The target is a BolA family transcriptional regulator from Gammaproteobacteria.

Target sequence: MTDNEIIELIQAELPDARVRPDGEGCNFRIAVTSDAFVGKSLLQQHQILNRILKPALESGELHAVTYDTRTPDS

Starting antibody Fv, with VH and VL each numbered sequentially: VH: EVQLVESGGGLVQPGRSLRLSCTASGFTLFVYVISWVRQAPGKGLEWVAEIGAKLRDYHTEYAESVKGRFTISRDDSKSIVYLQMNSLRTEDTALYYCTRSRPRPRGPPPEGYQGMPVWGKGTTVTVSS VL: DIQMTQSPSSVSASVGDRVTITCRASQSISSYLNWYQQKPGKAPKLLIYAASTLRSGVPSRFSGSGSGTDFTLTISSLQPEDFASYFCQQNYSTPYTFGGGTKVEME

The two are predicted to dock like this:
Amino acid sequence: MTDNEIIELIQAELPDARVRPDGEGCNFRIAVTSDAFVGKSLLQQHQILNRILKPALESGELHAVTYDTRTPDS
Amino acid sequence: EVQLVESGGGLVQPGRSLRLSCTASGFTLFVYVISWVRQAPGKGLEWVAEIGAKLRDYHTEYAESVKGRFTISRDDSKSIVYLQMNSLRTEDTALYYCTRSRPRPRGPPPEGYQGMPVWGKGTTVTVSS
Amino acid sequence: DIQMTQSPSSVSASVGDRVTITCRASQSISSYLNWYQQKPGKAPKLLIYAASTLRSGVPSRFSGSGSGTDFTLTISSLQPEDFASYFCQQNYSTPYTFGGGTKVEME
């Protein structure tokens, strides 16, 4: 799965998101900044991204994913 | 290499059916929107139908001119998108392209929202008695 | 449906000319406007998306402008390879309608 495919999935649900994937194959660290994270716990923020990436996680296109989530003001 | 290859075109009589195939390679099909765009001989481009990404539950849309007659579908396991064309009319005569685009994001288009950046070479459908 | 009115339908021009093509939407489409180039016997090629963003690899002599209902494609200095048909397309809402096209041909 490519960097662009990850960005396209996330931005389809979070249009304001700034997304920086780092990795290759099915193993990625993904930095995401979005207003959608405002007022949410770290667990809730990561759950949003897991829901968005669920098709890729279920298919095995992504396997090991780590998130670095931020709000725009942090 | 990212590629779309259309097939299944041909000569048919009005009222008959055809099924077009769009075979995708070099990318993860379920991420993308696949559309059919047609061009009658010597004419402009007409958007026909689209099938959305898995993220959008494969939502389908059709041009009014084909609604009720054409059905778009996909088989991600085979990397193929189909256009079933029923009750064909002479005005359906065209070169049919499949195209790839990203899902439309909410709000203004961000950087990276690219319309239809990937096109096949097309397959010709001729509807004539 | 959103109607896309493109003008002119054709233009005769010489190498080095500045060519301007306009596209008008029947309602506001924000900046959801794409420009395509098509040569005979070939599939359309995306040049510009989001009204003004050049696709990677497209020469800088191409530019797009506009927002809302009125949009312009400009070729600042026409080159021999630019003789082709050009189409606008809105992707604001389905059906994603195209303009009627503009044929740019050698004078």
């Amino acid at each position: 799965m490519t960097d662009n495919e990850i960005i396209e999935l996330i931005q389809a649900e979070l249009p304001d998101a700034r997304v920086r994937p780092d990795g290759e194959g099915c193993n990625f660290r993904i930095a995401v900044t979005s207003d959608a994270f405002v007022g949410k716990s770290l667990l809730q923020q990561h759950q949003i991204l897991n829901r968005i990436l669920k098709p890729a996680l279920e298919s095995g296109e992504l396997h090991a994913v780590t998130y670095d989530t931020r709000t725009p003001d942090s | 290499e990212v590629q779309l290859v259309e097939s299944g075109g041909g000569l048919v009589q009005p009222g008959r059916s055809l099924r077009l195939s769009c075979t995708a390679s070099g990318f993860t099909l379920f991420v993308y929107v696949i559309s059919w765009v047609r061009q009658a001989p010597g004419k402009g481009l007409e958007w026909v139908a689209e099938i959305g990404a898995k993220l959008r539950d494969y939502h389908t849309e059709y041009a009014e001119s084909v609604k009720g007659r054409f059905t778009i579908s996909r088989d991600d396991s085979k990397s193929i998108v189909y256009l079933q064309m029923n009750s064909l009319r002479t005005e359906d005569t065209a070169l049919y392209y499949c195209t790839r685009s990203r899902p439309r994001p909410r709000g203004p288009p961000p950087e990276g929202y690219q319309g239809m950046p990937v096109w096949g070479k097309g397959t010709t459908v001729t509807v004539s008695s | 449906d959103i109607q896309m009115t493109q003008s002119p339908s054709s233009v005769s021009a010489s190498v080095g000319d500045r060519v301007t093509i306009t596209c008008r939407a029947s309602q506001s489409i924000s900046s959801y406007l794409n420009w395509y180039q098509q040569k005979p016997g070939k599939a359309p090629k995306l040049l510009i998306y989001a009204a003004s963003t050049l696709r990677s690899g497209v020469p800088s002599r191409f530019s797009g402008s506009g927002s809302g209902t009125d949009f312009t494609l400009t070729i600042s200095s026409l080159q021999p390879e630019d003789f082709a048909s050009y189409f606008c397309q809105q992707n604001y809402s389905t059906p994603y309608t195209f303009g009627g096209g503009t044929k740019v041909e050698m004078e």

All structures and binding changes here are computed by a model, and none is measured.

## Design 1: VH Leu55→His and Pro105→Tyr

VH Leu55 in CDR-H2 rests against target Leu9 and Glu13, while VH Pro105 in CDR-H3 meets target Pro15. Would histidine and tyrosine make the binder better? Probably not; it looks far worse. The model cannot place the antibody reliably, so the contacts offer no explanation.

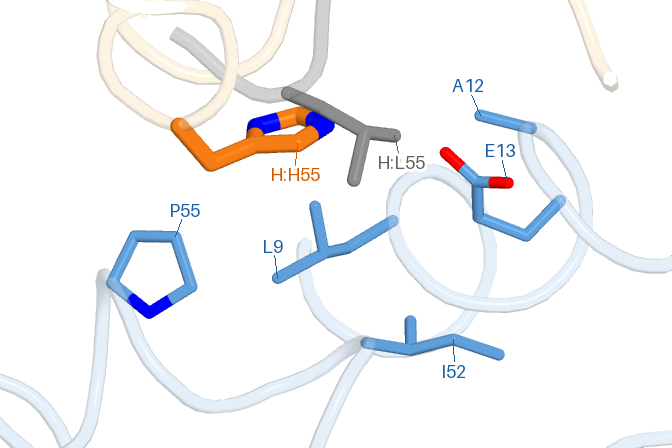
VH Leu55→His near target Leu9, Ala12, Glu13, Ile52 and Pro55, with the old side chain gray, the new one orange and the target blue. Dashes in these pictures mark polar contacts in a single prediction; the discussion ignores those that don't recur across predictions.

## Design 2: VH Lys54→Glu and Glu111→Pro

VH Lys54 leans on target Pro55, and VH Glu111 has no stable contact. Do these mutations strengthen the binder's hold? No, predicted binding gets much weaker, with no dependable pose. Glutamate may be repelled by this acidic site, or proline may distort CDR-H3.

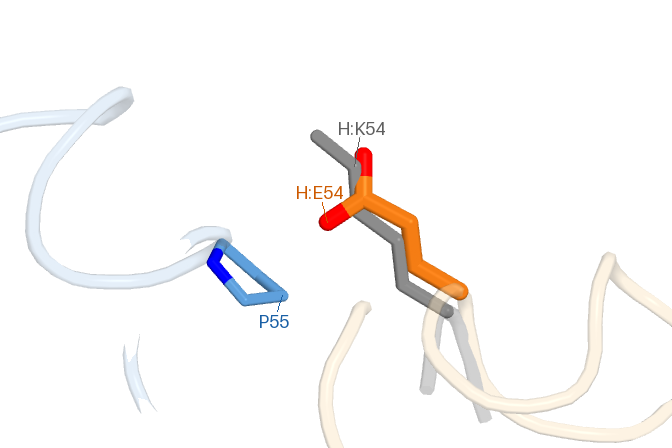
VH Lys54→Glu beside target Pro55, overlaid on the parent's pose.

## Design 3: VH Tyr32→Asn and Lys54→Val

VH Tyr32 in CDR-H1 lies against target Glu5 and Glu8, hydrogen-bonding to the latter, while VH Lys54 touches target Pro55. How does replacing both affect the favorability of binding? It drops sharply in the model, and the pose is uncertain. Both replacements are shorter and may not reach the target.

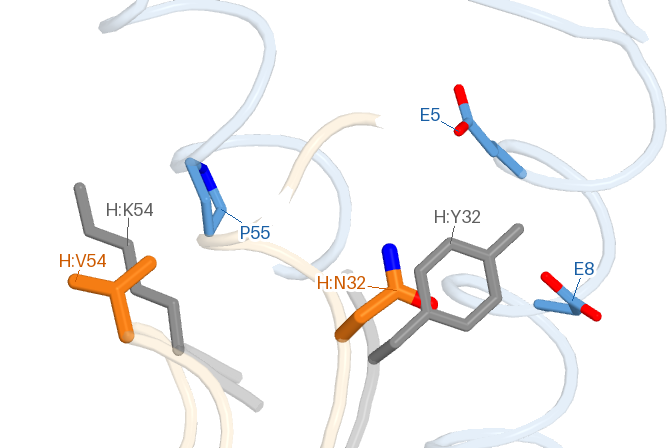
VH Tyr32→Asn and Lys54→Val on the parent's pose, with target Glu5, Glu8 and Pro55.

## Design 4: VH Lys54→Met and Arg56→Gln

VH Lys54 sits on target Pro55. VH Arg56 forms a salt bridge with target Glu13 and a hydrogen bond to the backbone of target Ala12. With only these two mutations, would binding remain the same? No, it is predicted to fall steeply. No clear pose emerges, though losing two positive charges near an acidic surface is a plausible cause.

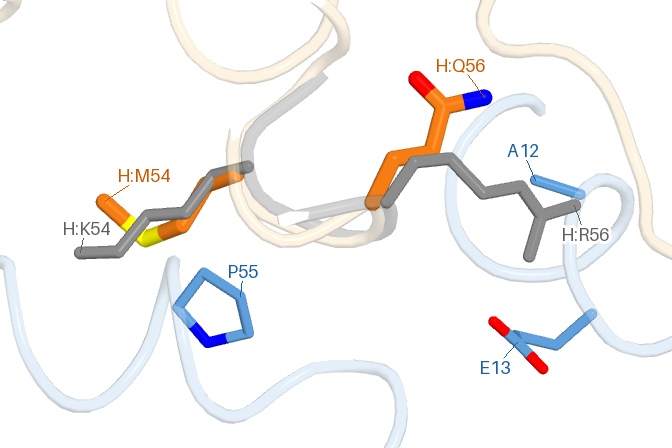
VH Lys54→Met and Arg56→Gln near target Ala12, Glu13 and Pro55.

## Design 5: VH Pro109→Ser and Gly112→Leu

Neither original CDR-H3 residue touches the target consistently. What is the predicted effect of mutating them? Positive, and strongly so. This design becomes the parent.

VH Leu112 settles against target Pro15, which VH Ser109 only grazes, and VH Arg102 gains a hydrogen bond to the backbone of target Glu8. Leucine may help by covering a nonpolar ring that glycine cannot reach, but the two mutations' effects are not separated here.

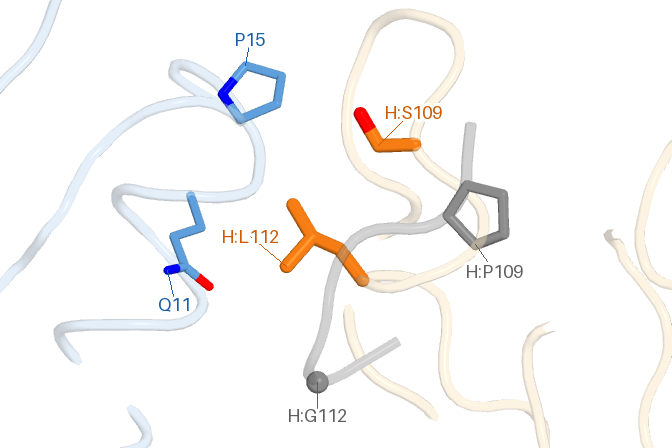
VH Gly112→Leu and Pro109→Ser near target Gln11 and Pro15, with the old binder laid onto the new pose.

## Design 6: VH Tyr32→Ile and Pro103→Ile

VH Tyr32 engages target Glu5 and Glu8, and VH Pro103 covers target Ala12. Is binding better with isoleucine at both positions? No, it is predicted to be far worse, without a reliable pose. Isoleucine cannot supply tyrosine's hydrogen bond, and removing proline may loosen CDR-H3.

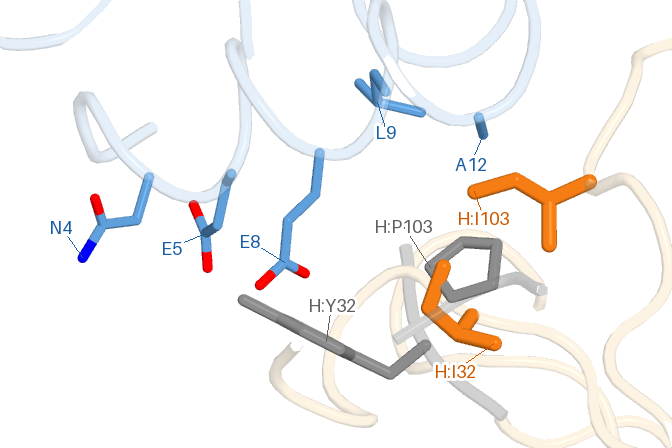
VH Tyr32→Ile and Pro103→Ile near target Asn4, Glu5, Glu8, Leu9 and Ala12.

## Design 7: VH Val33→Thr and Pro117→Glu

VH Val33 in CDR-H1 and Pro117 in CDR-H3 make no lasting target contact. Would polar replacements improve the binder? Probably not; it looks much worse, and its placement is uncertain. Direct contacts don't explain this, although either residue might support its loop's shape.

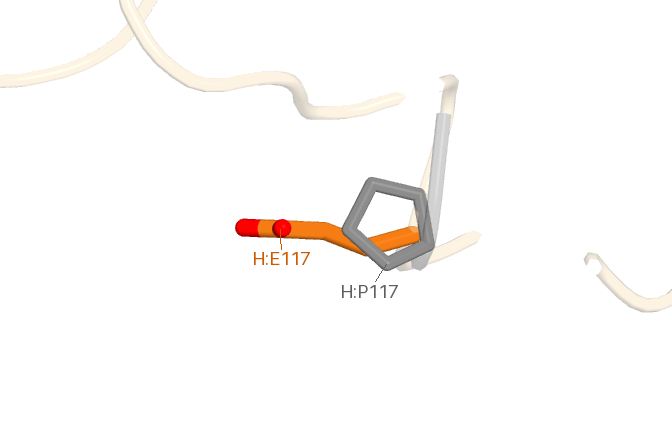
VH Pro117→Glu on the parent's pose, with no target residue close enough to draw.

## Design 8: VH Ala53→Ile

VH Ala53 in CDR-H2 has no regular partner on the target. Does isoleucine strengthen the hold? Yes, modelled binding improves, and the mutation is carried forward.

VH Ile53 only brushes target Leu9, but its surroundings shift. VH Lys54 trades target Pro55 for a salt bridge with target Glu58, VH Phe30 exchanges target Ser59 for Met1, and VH Val31 leaves target Leu9. The added bulk may help by reseating the loops.

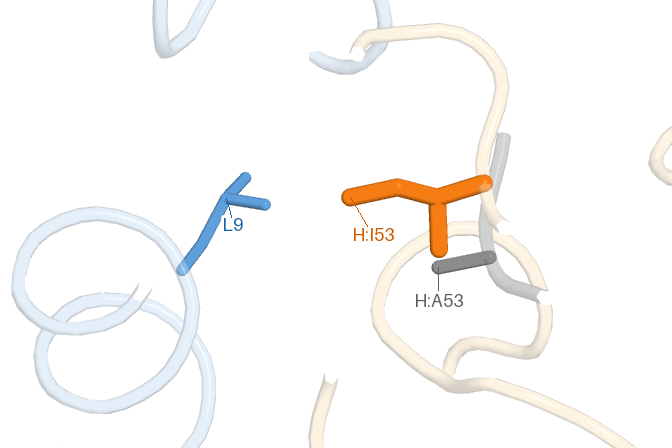
VH Ala53→Ile beside target Leu9.

## Design 9: VH Lys54→Pro and Ser109→Val

VH Lys54 now pairs with target Glu58, while VH Ser109 skims target Pro15. How do these mutations affect the favorability of binding? It goes up in the prediction, and both join the parent.

The salt bridge is gone, but VH Pro54 rests on target Pro55 and VH Val109 on target Pro15. Each puts a compact nonpolar side chain against a proline ring, so either could explain the gain. Position 54 apparently does not require a positive charge.

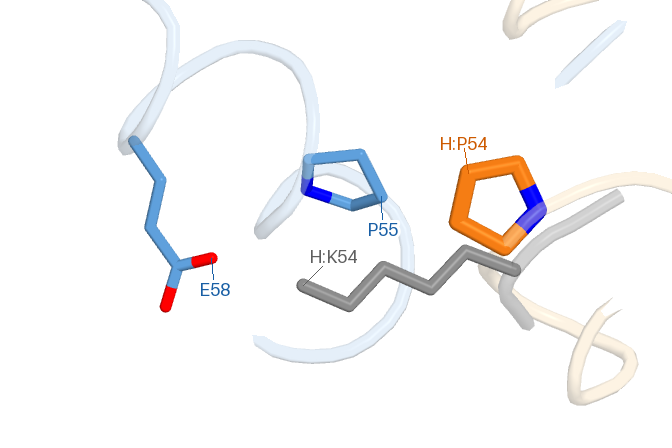
VH Lys54→Pro near target Pro55 and Glu58.

## Design 10: VH Arg106→Phe

VH Arg106 in CDR-H3 lies along target Glu13, forms a salt bridge with it, and shares a backbone hydrogen bond with target Ala12. If phenylalanine were the only difference, would binding stay the same? No, it is expected to decrease.

VH Phe106 keeps the packing and backbone bond but loses the salt bridge, suggesting that charge matters here. VH Arg102 also loses a salt bridge to target Glu8, and VH Leu112 slips off target Gln11.

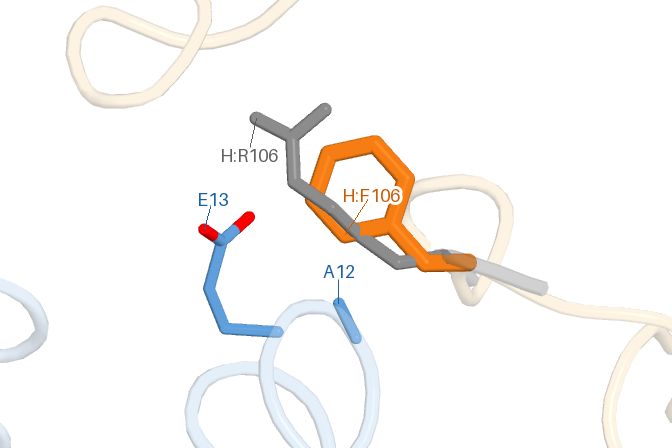
VH Arg106→Phe beside target Ala12 and Glu13.

## Design 11: VH Tyr32→Arg and Leu112→Arg

VH Tyr32 contacts target Glu5 and Glu8, and VH Leu112 spans target Gln11 and Pro15. What is the computed effect of two arginines? Negative, by a wide margin.

VH Arg32 forms a salt bridge with target Glu8 but lacks tyrosine's packing. VH Arg112 touches target Gln11 and hydrogen-bonds to the backbone of target Pro15. Meanwhile, VH Arg102 gives up its salt bridge to target Glu8 and its hydrogen bond to target Gln11, bonding to that glutamate's backbone instead. The new charges may simply displace better interactions.

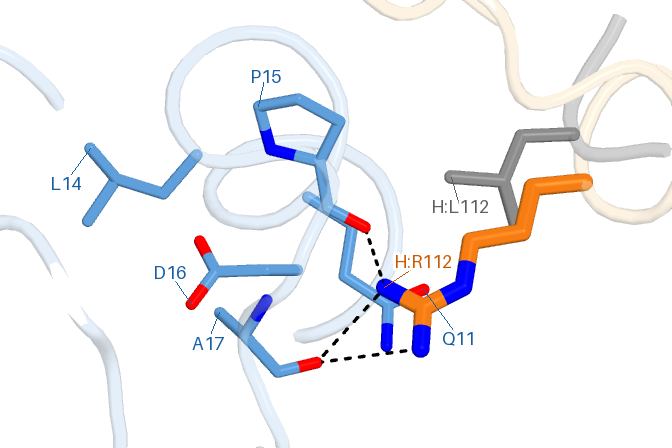
VH Leu112→Arg near target Gln11, Leu14, Pro15, Asp16 and Ala17.

## Design 12: VH Phe27→Tyr and Leu112→Val

VH Phe27 in CDR-H1 just reaches target Glu5, while VH Leu112 covers target Gln11 and Pro15. Is binding better after these mutations? No, the prediction is far worse.

VH Tyr27 remains peripheral, and VH Val112 makes no stable contact, probably because it is too short. VH Tyr32 also stops packing against target Glu8, and VH Arg102 loses its bonds to target Glu8 and Gln11. Either mutation could contribute.

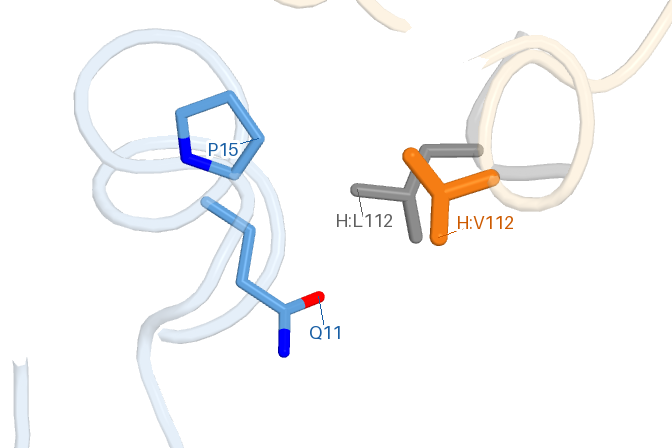
VH Leu112→Val near target Gln11 and Pro15.

## Design 13: VH Arg56→Asn and Arg106→Tyr

Both VH arginines form salt bridges with target Glu13 and hydrogen-bond to the backbone of target Ala12. Would neutral residues make a better binder? Probably not; it looks far worse.

VH Asn56 disengages, VH Tyr106 only grazes target Pro15, and VH Leu55 leaves target Glu13. VH Pro105 picks up target Pro15, but that seems a poor trade for releasing the glutamate.

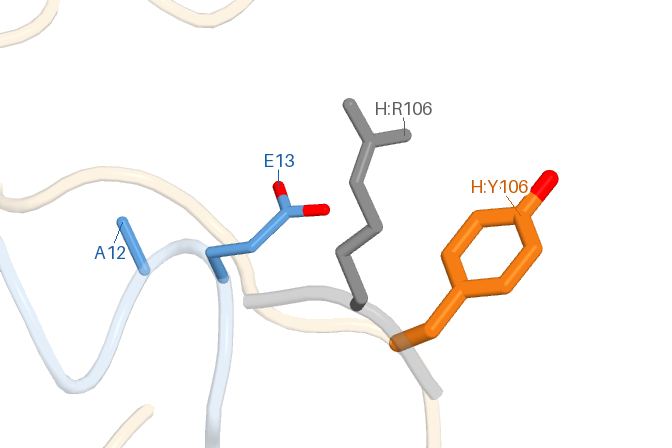
VH Arg106→Tyr near target Ala12 and Glu13.

## Design 14: VH Ile34→Met and Leu112→Gly

VH Ile34 in CDR-H1 has no consistent contact, whereas VH Leu112 lies on target Gln11 and Pro15. Does this pair tighten the hold? No, predicted binding gets much weaker. Neither new residue engages the target steadily. Lost leucine packing is the simplest explanation, though methionine may have its own cost.

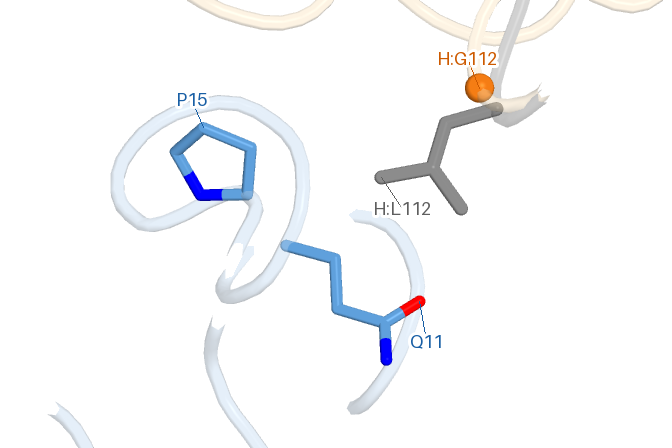
VH Leu112→Gly near target Gln11 and Pro15.

## Design 15: VH Tyr32→Asn

VH Tyr32 still rests on target Glu5 and Glu8 and hydrogen-bonds to the latter. How does asparagine alone affect the favorability of binding? It falls sharply in the model. VH Asn32 manages only a glancing contact with target Glu5. Tyrosine's broad ring and hydroxyl tip probably work together, a combination that isoleucine and arginine also lack.

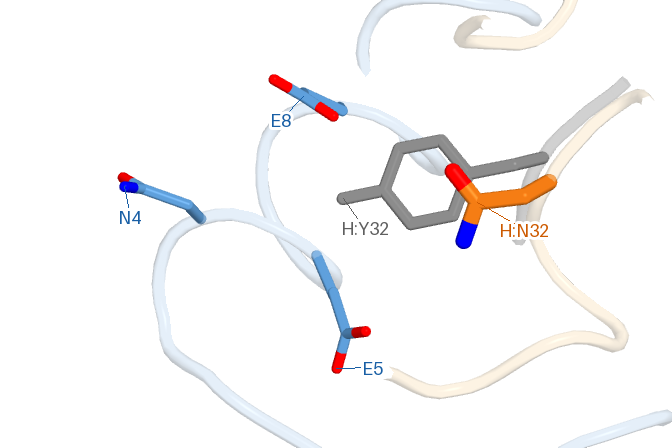
VH Tyr32→Asn near target Asn4, Glu5 and Glu8.

## Design 16: VH Arg102→Asn and Leu112→Val

VH Arg102 forms a salt bridge with target Glu8 and a hydrogen bond with target Gln11, while VH Leu112 touches target Gln11 and Pro15. With only these mutations, would binding remain the same? No, it is predicted to decrease.

VH Asn102 scarcely reaches target Glu8 and VH Val112 loses steady contact, although VH Val31 regains target Leu9. Both replacements appear too short, but their separate costs are unknown.

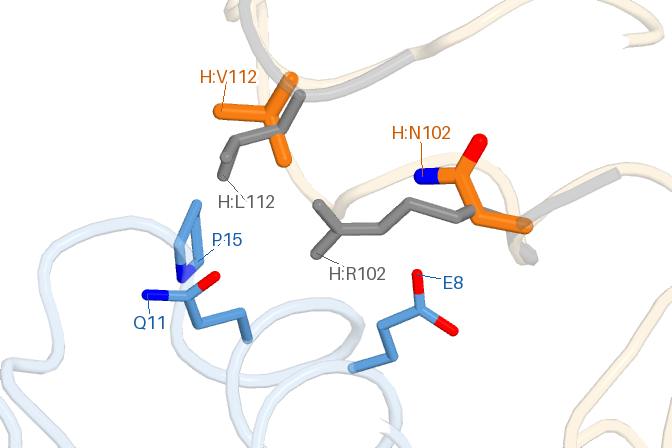
VH Arg102→Asn and Leu112→Val near target Glu8, Gln11 and Pro15.

## What this target wants

Design 9 is the best overall and is predicted to bind far better than the start. It carries VH Ala53→Ile, Lys54→Pro, Pro109→Val and Gly112→Leu, with VL unchanged.

Final sequence: VH: EVQLVESGGGLVQPGRSLRLSCTASGFTLFVYVISWVRQAPGKGLEWVAEIGIPLRDYHTEYAESVKGRFTISRDDSKSIVYLQMNSLRTEDTALYYCTRSRPRPRGPVPELYQGMPVWGKGTTVTVSS VL: DIQMTQSPSSVSASVGDRVTITCRASQSISSYLNWYQQKPGKAPKLLIYAASTLRSGVPSRFSGSGSGTDFTLTISSLQPEDFASYFCQQNYSTPYTFGGGTKVEME

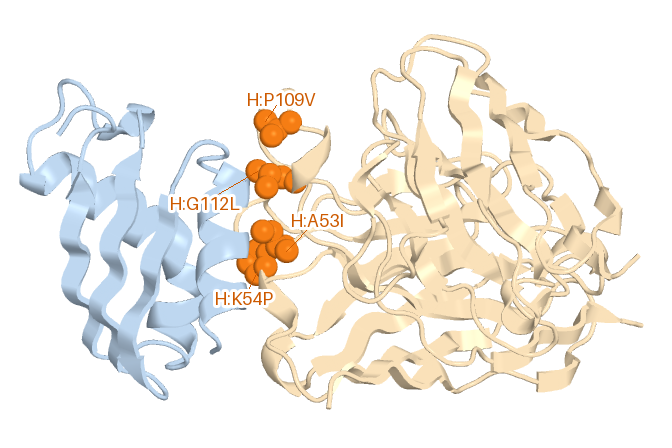
The final complex, with the target pale blue, the binder pale orange and side chains that differ from the start as orange spheres.

Along the target's acidic helix, the predictions favor VH Tyr32 against target Glu5 and Glu8, VH Arg102 at target Glu8 and Gln11, and VH Arg56 and Arg106 at target Glu13. Single mutations support VH Tyr32 and Arg106, while evidence for the other two comes from pairs. VH Thr28, Phe30, Val31, Leu55 and Pro103 add contacts but are never tested alone.

Around those polar interactions, the model prefers nonpolar side chains: VH Leu112 and Val109 at target Pro15, VH Pro54 at target Pro55, and VH Ile53 near target Leu9. Only the isoleucine's benefit is isolated.

The predictions argue against neutralizing those arginines, replacing VH Tyr32, shortening VH Leu112, or giving up good packing to add positive charge just because the site is acidic.